User: The target is the crossover junction endodeoxyribonuclease RuvC: MRILGIDPGLARVGYGLIDTGPPQSLVDCGMIQTAAGQPEGDRLVEIARDLRWIVRRWRPQLASVEKFFFYRSSTTISVVQARGVVMMTLARLRVPVVEFPPMQIKLALTGSGHADKQEVLEAVMRELALELPPRPDDAADALAVALTGWFQR

The starting nanobody, numbered sequentially along its chain, is: QVQLQESGGGLVQPGGSLRLSCAASGSTSSIVFTGWYRQDPGKGRELVALITSVGKTAYAGSVKGRFTISRDNAKNTVYLEMSSLKPEDTAVYYCNAETEVVVVSFEEFWGQGTQVTVSS

All structures and binding effects here are computed, and none is measured.

What does F106→Q do? In the binder's CDR3, F106 lies against target R52, R92 and L93.

Advisor: It ranks worse than the start, which remains the running best. The variant has no reliable pose, so its contacts are unknown. Polar glutamine is probably a poor substitute for a ring that covers leucine and the hydrocarbon stems of arginines.

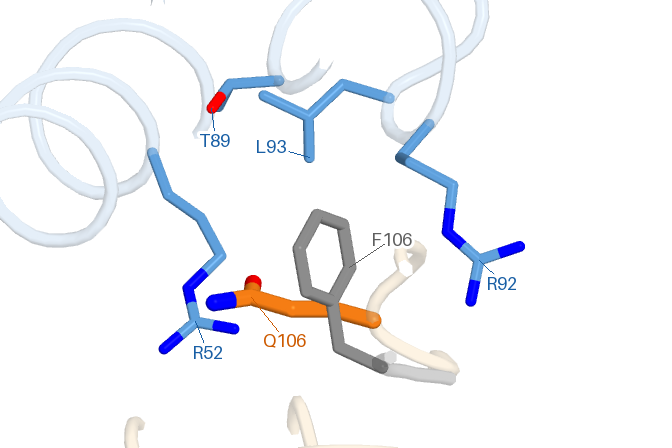
F106→Q is laid onto the earlier pose near target R52, T89, R92 and L93, with the old side chain gray, the new one orange and the target's residues blue. These views use one predicted model apiece and draw its polar contacts as dashes; the text goes by what most predictions agree on, which may be fewer bonds.

User: What about L50→F in CDR2, where the leucine rests on target W53?

Advisor: The calculation disfavors it, and the edit is dropped. The complex cannot be placed with confidence, but the larger, rigid ring may not fit beside W53.

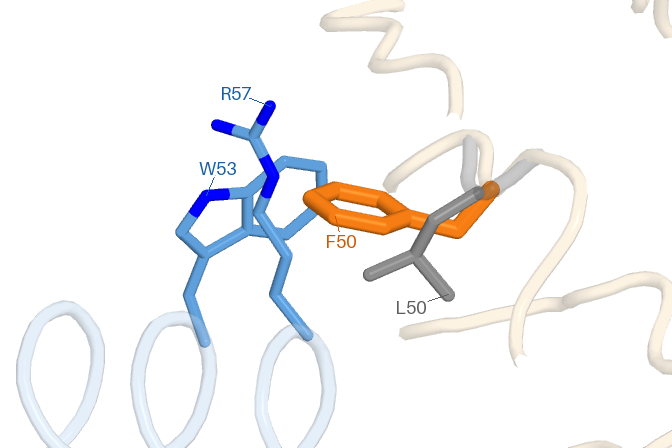
L50→F is overlaid on the earlier pose beside target W53 and R57.

User: In CDR3, V104 touches target M88, and its backbone hydrogen-bonds to target R92. How does V104→T fare?

Advisor: It is predicted to be neutral, so valine stays. Threonine makes the same contacts, probably because it has a similar branched shape and the hydrogen bond needs only the backbone.

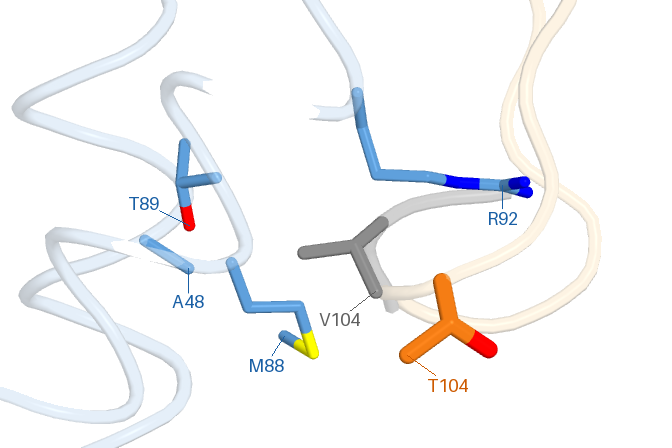
V104→T is shown with target A48, M88, T89 and R92.

User: And T52→S? This CDR2 threonine sits against target W53.

Advisor: The modelled interaction gets much stronger, making this the running best. Serine still touches W53, while binder E98 stops lying against target R52. The contacts do not explain so large a gain, though removing a methyl group may relieve crowding at the tryptophan.

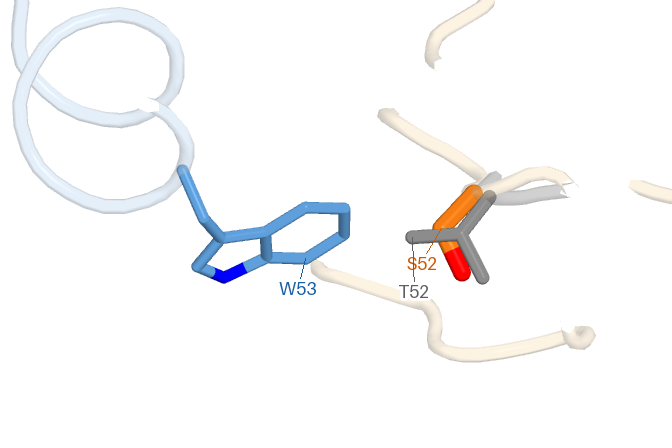
T52→S is shown beside target W53.

User: A58, also in CDR2, now contacts target W53. What happens with A58→S?

Advisor: This edit is expected to help and joins S52 in the running best. Serine trades the W53 contact for a hydrogen bond to target R57. Its hydroxyl likely gives the arginine a polar partner while adding little bulk.

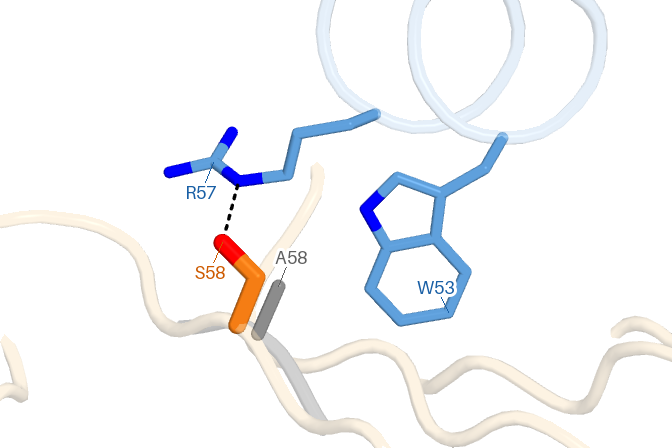
A58→S is shown with target W53 and R57.

User: Next door, binder Y59 hydrogen-bonds through its backbone to target R57. What of Y59→W?

Advisor: The design ranks worse, so tyrosine is retained. The backbone bond survives, and the contacts leave the decline unexplained.

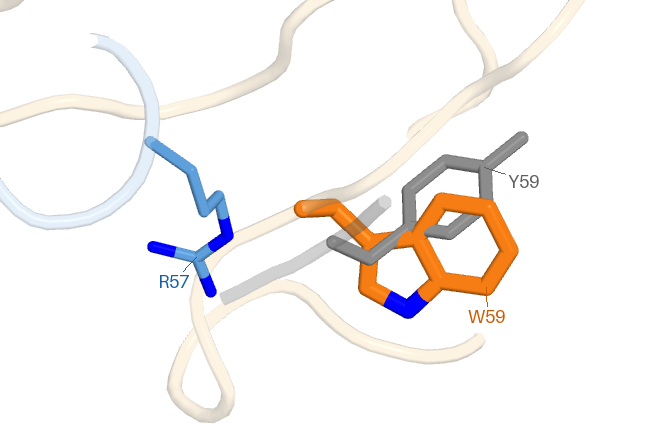
Y59→W is shown near target R57.

User: F33 in CDR1 lies against target R52, W53 and R56. What does F33→M do?

Advisor: The predicted interaction is about unchanged, and F33 stays. Methionine reaches the same residues, suggesting that a flexible hydrophobic chain can stand in for the ring. Elsewhere, binder E98 exchanges its salt bridge with target R52 for packing, and binder V104 takes over from F106 in lying against target R92.

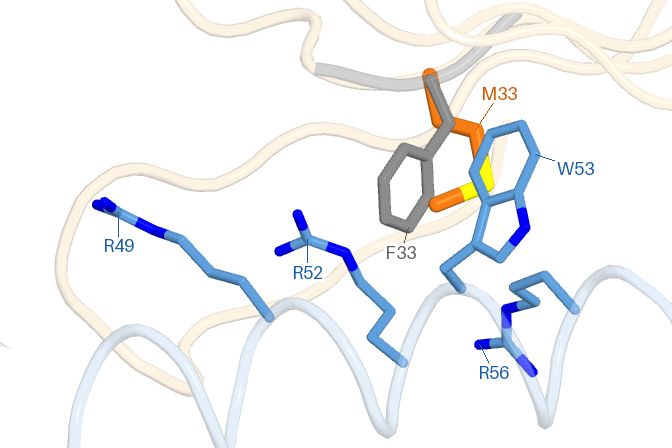
F33→M is shown with target R49, R52, W53 and R56.

User: How about F106→Y? Binder F106 currently touches target R52, R92 and L93, with a backbone hydrogen bond to R92.

Advisor: It is predicted to be strongly deleterious and is discarded. No dependable pose emerges. Since tyrosine adds only a hydroxyl, the site may tolerate neither extra length nor polarity.

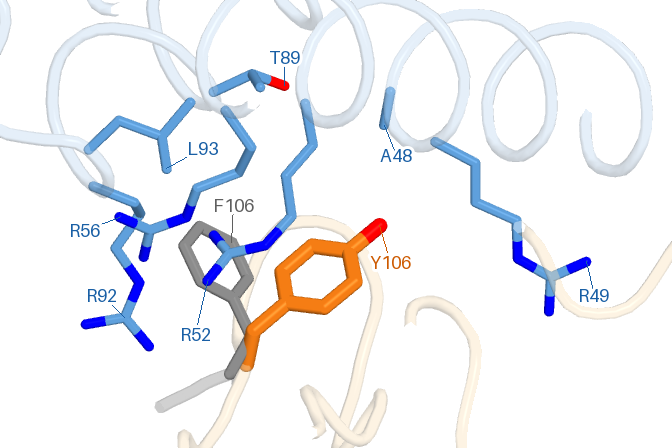
F106→Y is shown with target A48, R49, R52, R56, T89, R92 and L93.

User: S105 in CDR3 only grazes target R92. What comes of S105→L?

Advisor: The calculation favors it, and it enters the running best. Leucine also just brushes R92, but binder V103 gains contact with target A48. The benefit may be indirect, arising from how the loop settles.

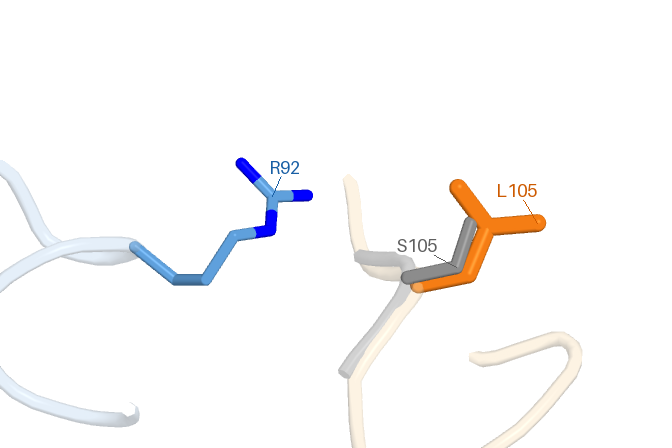
S105→L is shown near target R92.

User: What if S53→T, K56→R and T57→I are made together in CDR2? Binder S53 has no steady target contact, K56 rests on target W53, and T57 only skims that tryptophan.

Advisor: The modelled interaction gets stronger, and all three are carried forward. Binder R56 keeps the W53 contact and adds a salt bridge to target D50. Binder T53 still lacks a steady partner, and I57 remains marginal. The new charge pair is a plausible cause, but no edit is isolated, so none can take the credit.

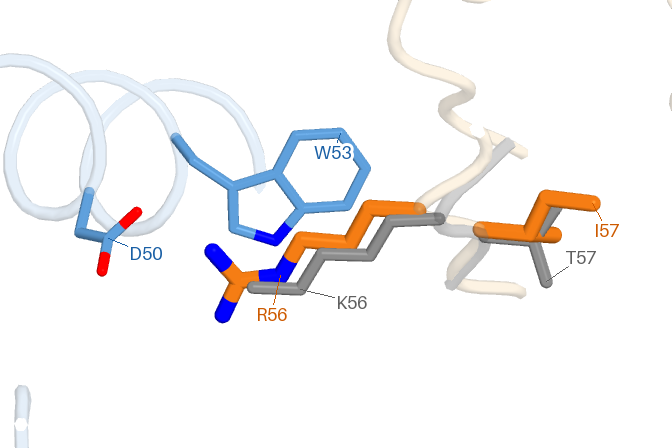
K56→R and T57→I are shown with target D50 and W53.

User: Consider F33→L, L50→E and V103→G together. Binder F33 touches target R52, W53 and R56, and L50 touches target W53, R56 and R57. In CDR3, V103 meets target V45 and A48, and its backbone hydrogen-bonds to target R52.

Advisor: This design ranks far worse, leaving the running best unchanged. Its pose is too uncertain to assign contacts. Shrinking a ring, putting charge beside W53 and removing a side chain could each erode hydrophobic packing, but their effects cannot be separated.

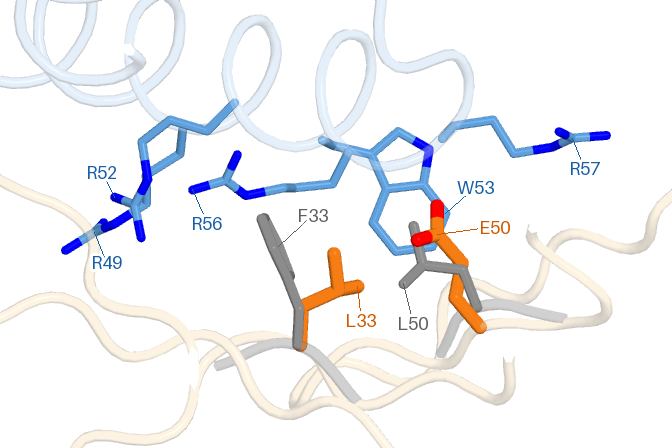
F33→L and L50→E are laid onto the earlier pose near target R49, R52, W53, R56 and R57.

User: Binder S52 sits against target W53. How does S52→L do?

Advisor: It is expected to hurt considerably, so serine stays. Leucine still touches W53, but binder E108 no longer lies against target R56. With serine ahead of both threonine and leucine, this position appears to have little room.

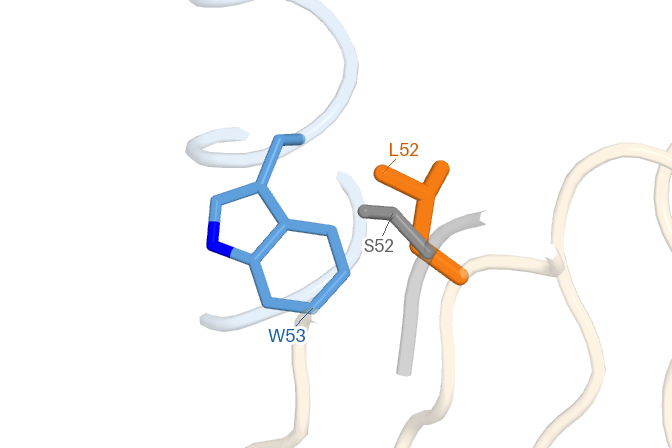
S52→L is shown beside target W53.

User: E108 in CDR3 lies along target R56 and forms salt bridges with target R56 and R59. What about E108→D?

Advisor: The modelled interaction gets much weaker, and glutamate is kept. Aspartate has no steady target contact. Y37 in the binder's framework also loses its hydrogen bonds to the target R56 backbone and R59, and its packing against R59, although binder S58 gains packing with target R57. The charge is unchanged, so the shorter reach is the likely problem.

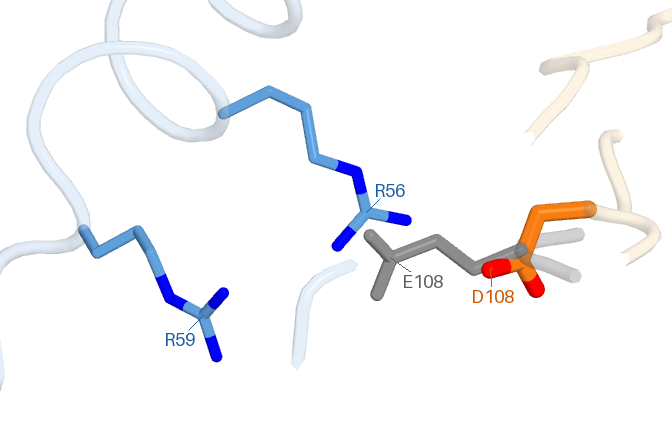
E108→D is shown with target R56 and R59.

User: Take F33→Y, I51→L and E98→Q together. Binder F33 contacts target R52, W53 and R56, while I51 in CDR2 grazes target W53. E98 in CDR3 forms salt bridges with target R52 and R56 and lies against the latter.

Advisor: The calculation strongly disfavors the set, and none is adopted. Y33 keeps R52 and W53 and hydrogen-bonds to the target R49 backbone, but leaves target R56. L51 stays marginal, and Q98 has only a hydrogen bond to target R56. Binder S58 and E100 gain packing with target R57 and R52, respectively, while binder E108 loses its packing with target R56. Removing the charge at 98 may be costly, though these edits are not tested separately.

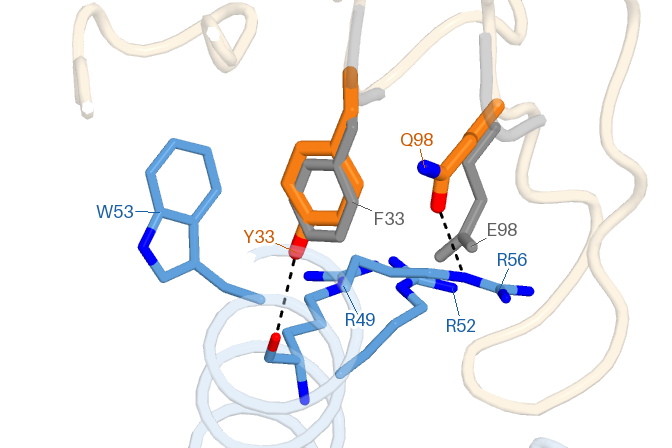
F33→Y and E98→Q are shown with target R49, R52, W53 and R56.

User: What does F106→W do where the binder's phenylalanine meets target R52, R92 and L93?

Advisor: It ranks far worse, so F106 remains. Tryptophan keeps those contacts and reaches target T89, and binder E98 gains packing with target R52. However, binder V103 loses its backbone bond to R52, and binder E108 its packing with target R56. The bigger ring may shift the loop. Together with glutamine and tyrosine, it suggests a site closely matched to phenylalanine's size and nonpolar character.

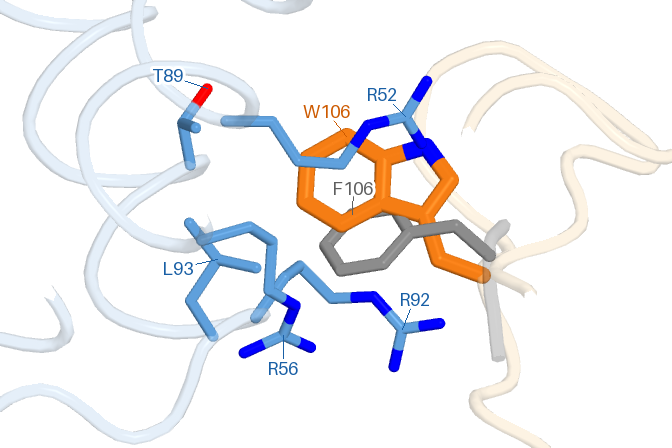
F106→W is shown with target R52, R56, T89, R92 and L93.

User: Binder S58 hydrogen-bonds to target R57. And S58→F?

Advisor: A large deleterious effect is predicted, and serine is retained. The ring lies against target R57 and W58, but the serine's hydrogen bond disappears, as does the backbone bond from binder Y59 to R57. A small polar group seems to suit this arginine better than added hydrophobic surface.

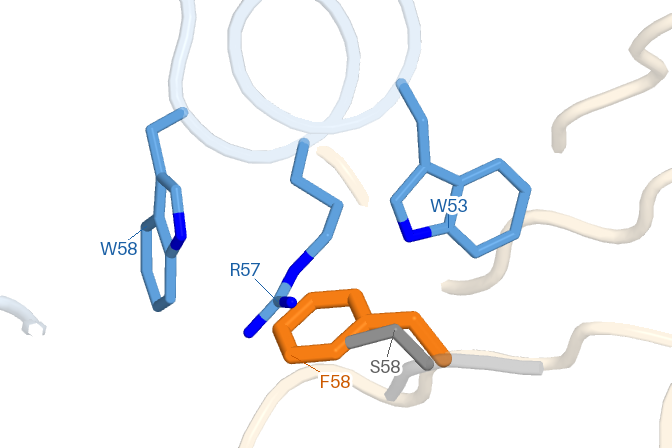
S58→F is shown with target W53, R57 and W58.

User: E100 in CDR3 forms salt bridges with target R49 and R52. What happens with E100→Q?

Advisor: The modelled interaction becomes far weaker, so the edit is dropped. Glutamine instead hydrogen-bonds to the target V45 backbone. Binder V32 and F33 gain contact with target R49, and binder V103 with target L44. Meanwhile, F33 leaves target R56, and binder Y37 loses its hydrogen bonds to target R56 and R59. Glutamine is about glutamate's size, so the negative charge probably anchors this region.

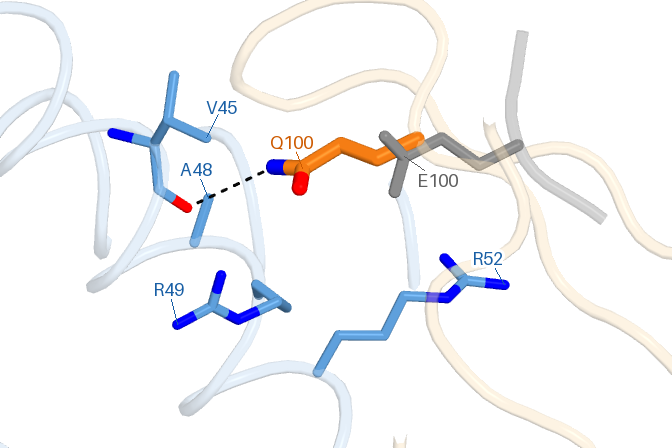
E100→Q is shown with target V45, A48, R49 and R52.

User: Which design is best overall, and what does this target want from a binder?

Advisor: The best carries T52→S, S53→T, K56→R, T57→I, A58→S and S105→L. It ranks far better than the start, and its predicted interface is confident. Its sequence is: QVQLQESGGGLVQPGGSLRLSCAASGSTSSIVFTGWYRQDPGKGRELVALISTVGRISYAGSVKGRFTISRDNAKNTVYLEMSSLKPEDTAVYYCNAETEVVVVLFEEFWGQGTQVTVSS

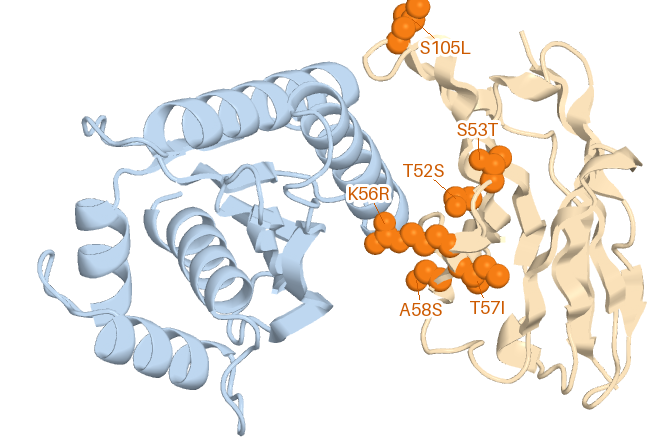
The final complex shows the target in pale blue and the binder in pale orange, with side chains that differ from the start as orange spheres.

On this arginine-rich, largely helical surface, the predictions favor binder glutamates at 98, 100 and 108, facing target R49, R52, R56 and R59. Charge appears important at 100 and reach at 108, while the evidence for 98 comes only from combined edits. Framework Y37 and L47 add contacts but are not varied.

Around target W53, the calculation favors a small serine at binder 52, leucine at 50, and phenylalanine or methionine at 33. Binder S58 and the Y59 backbone hydrogen-bond to target R57. Binder R56 pairs with target D50 and is favored as part of a set with T53 and I57.

In CDR3, the predictions prefer phenylalanine at 106 against target R52, R92 and L93, and leucine over serine at 105. Binder V103 covers target V45 and A48, and either valine or threonine serves at 104 beside target M88.

The edits expected to hurt are those that add bulk at binder 50, 52, 58 or 59, enlarge F106 or make it polar, neutralize E100, or shorten E108.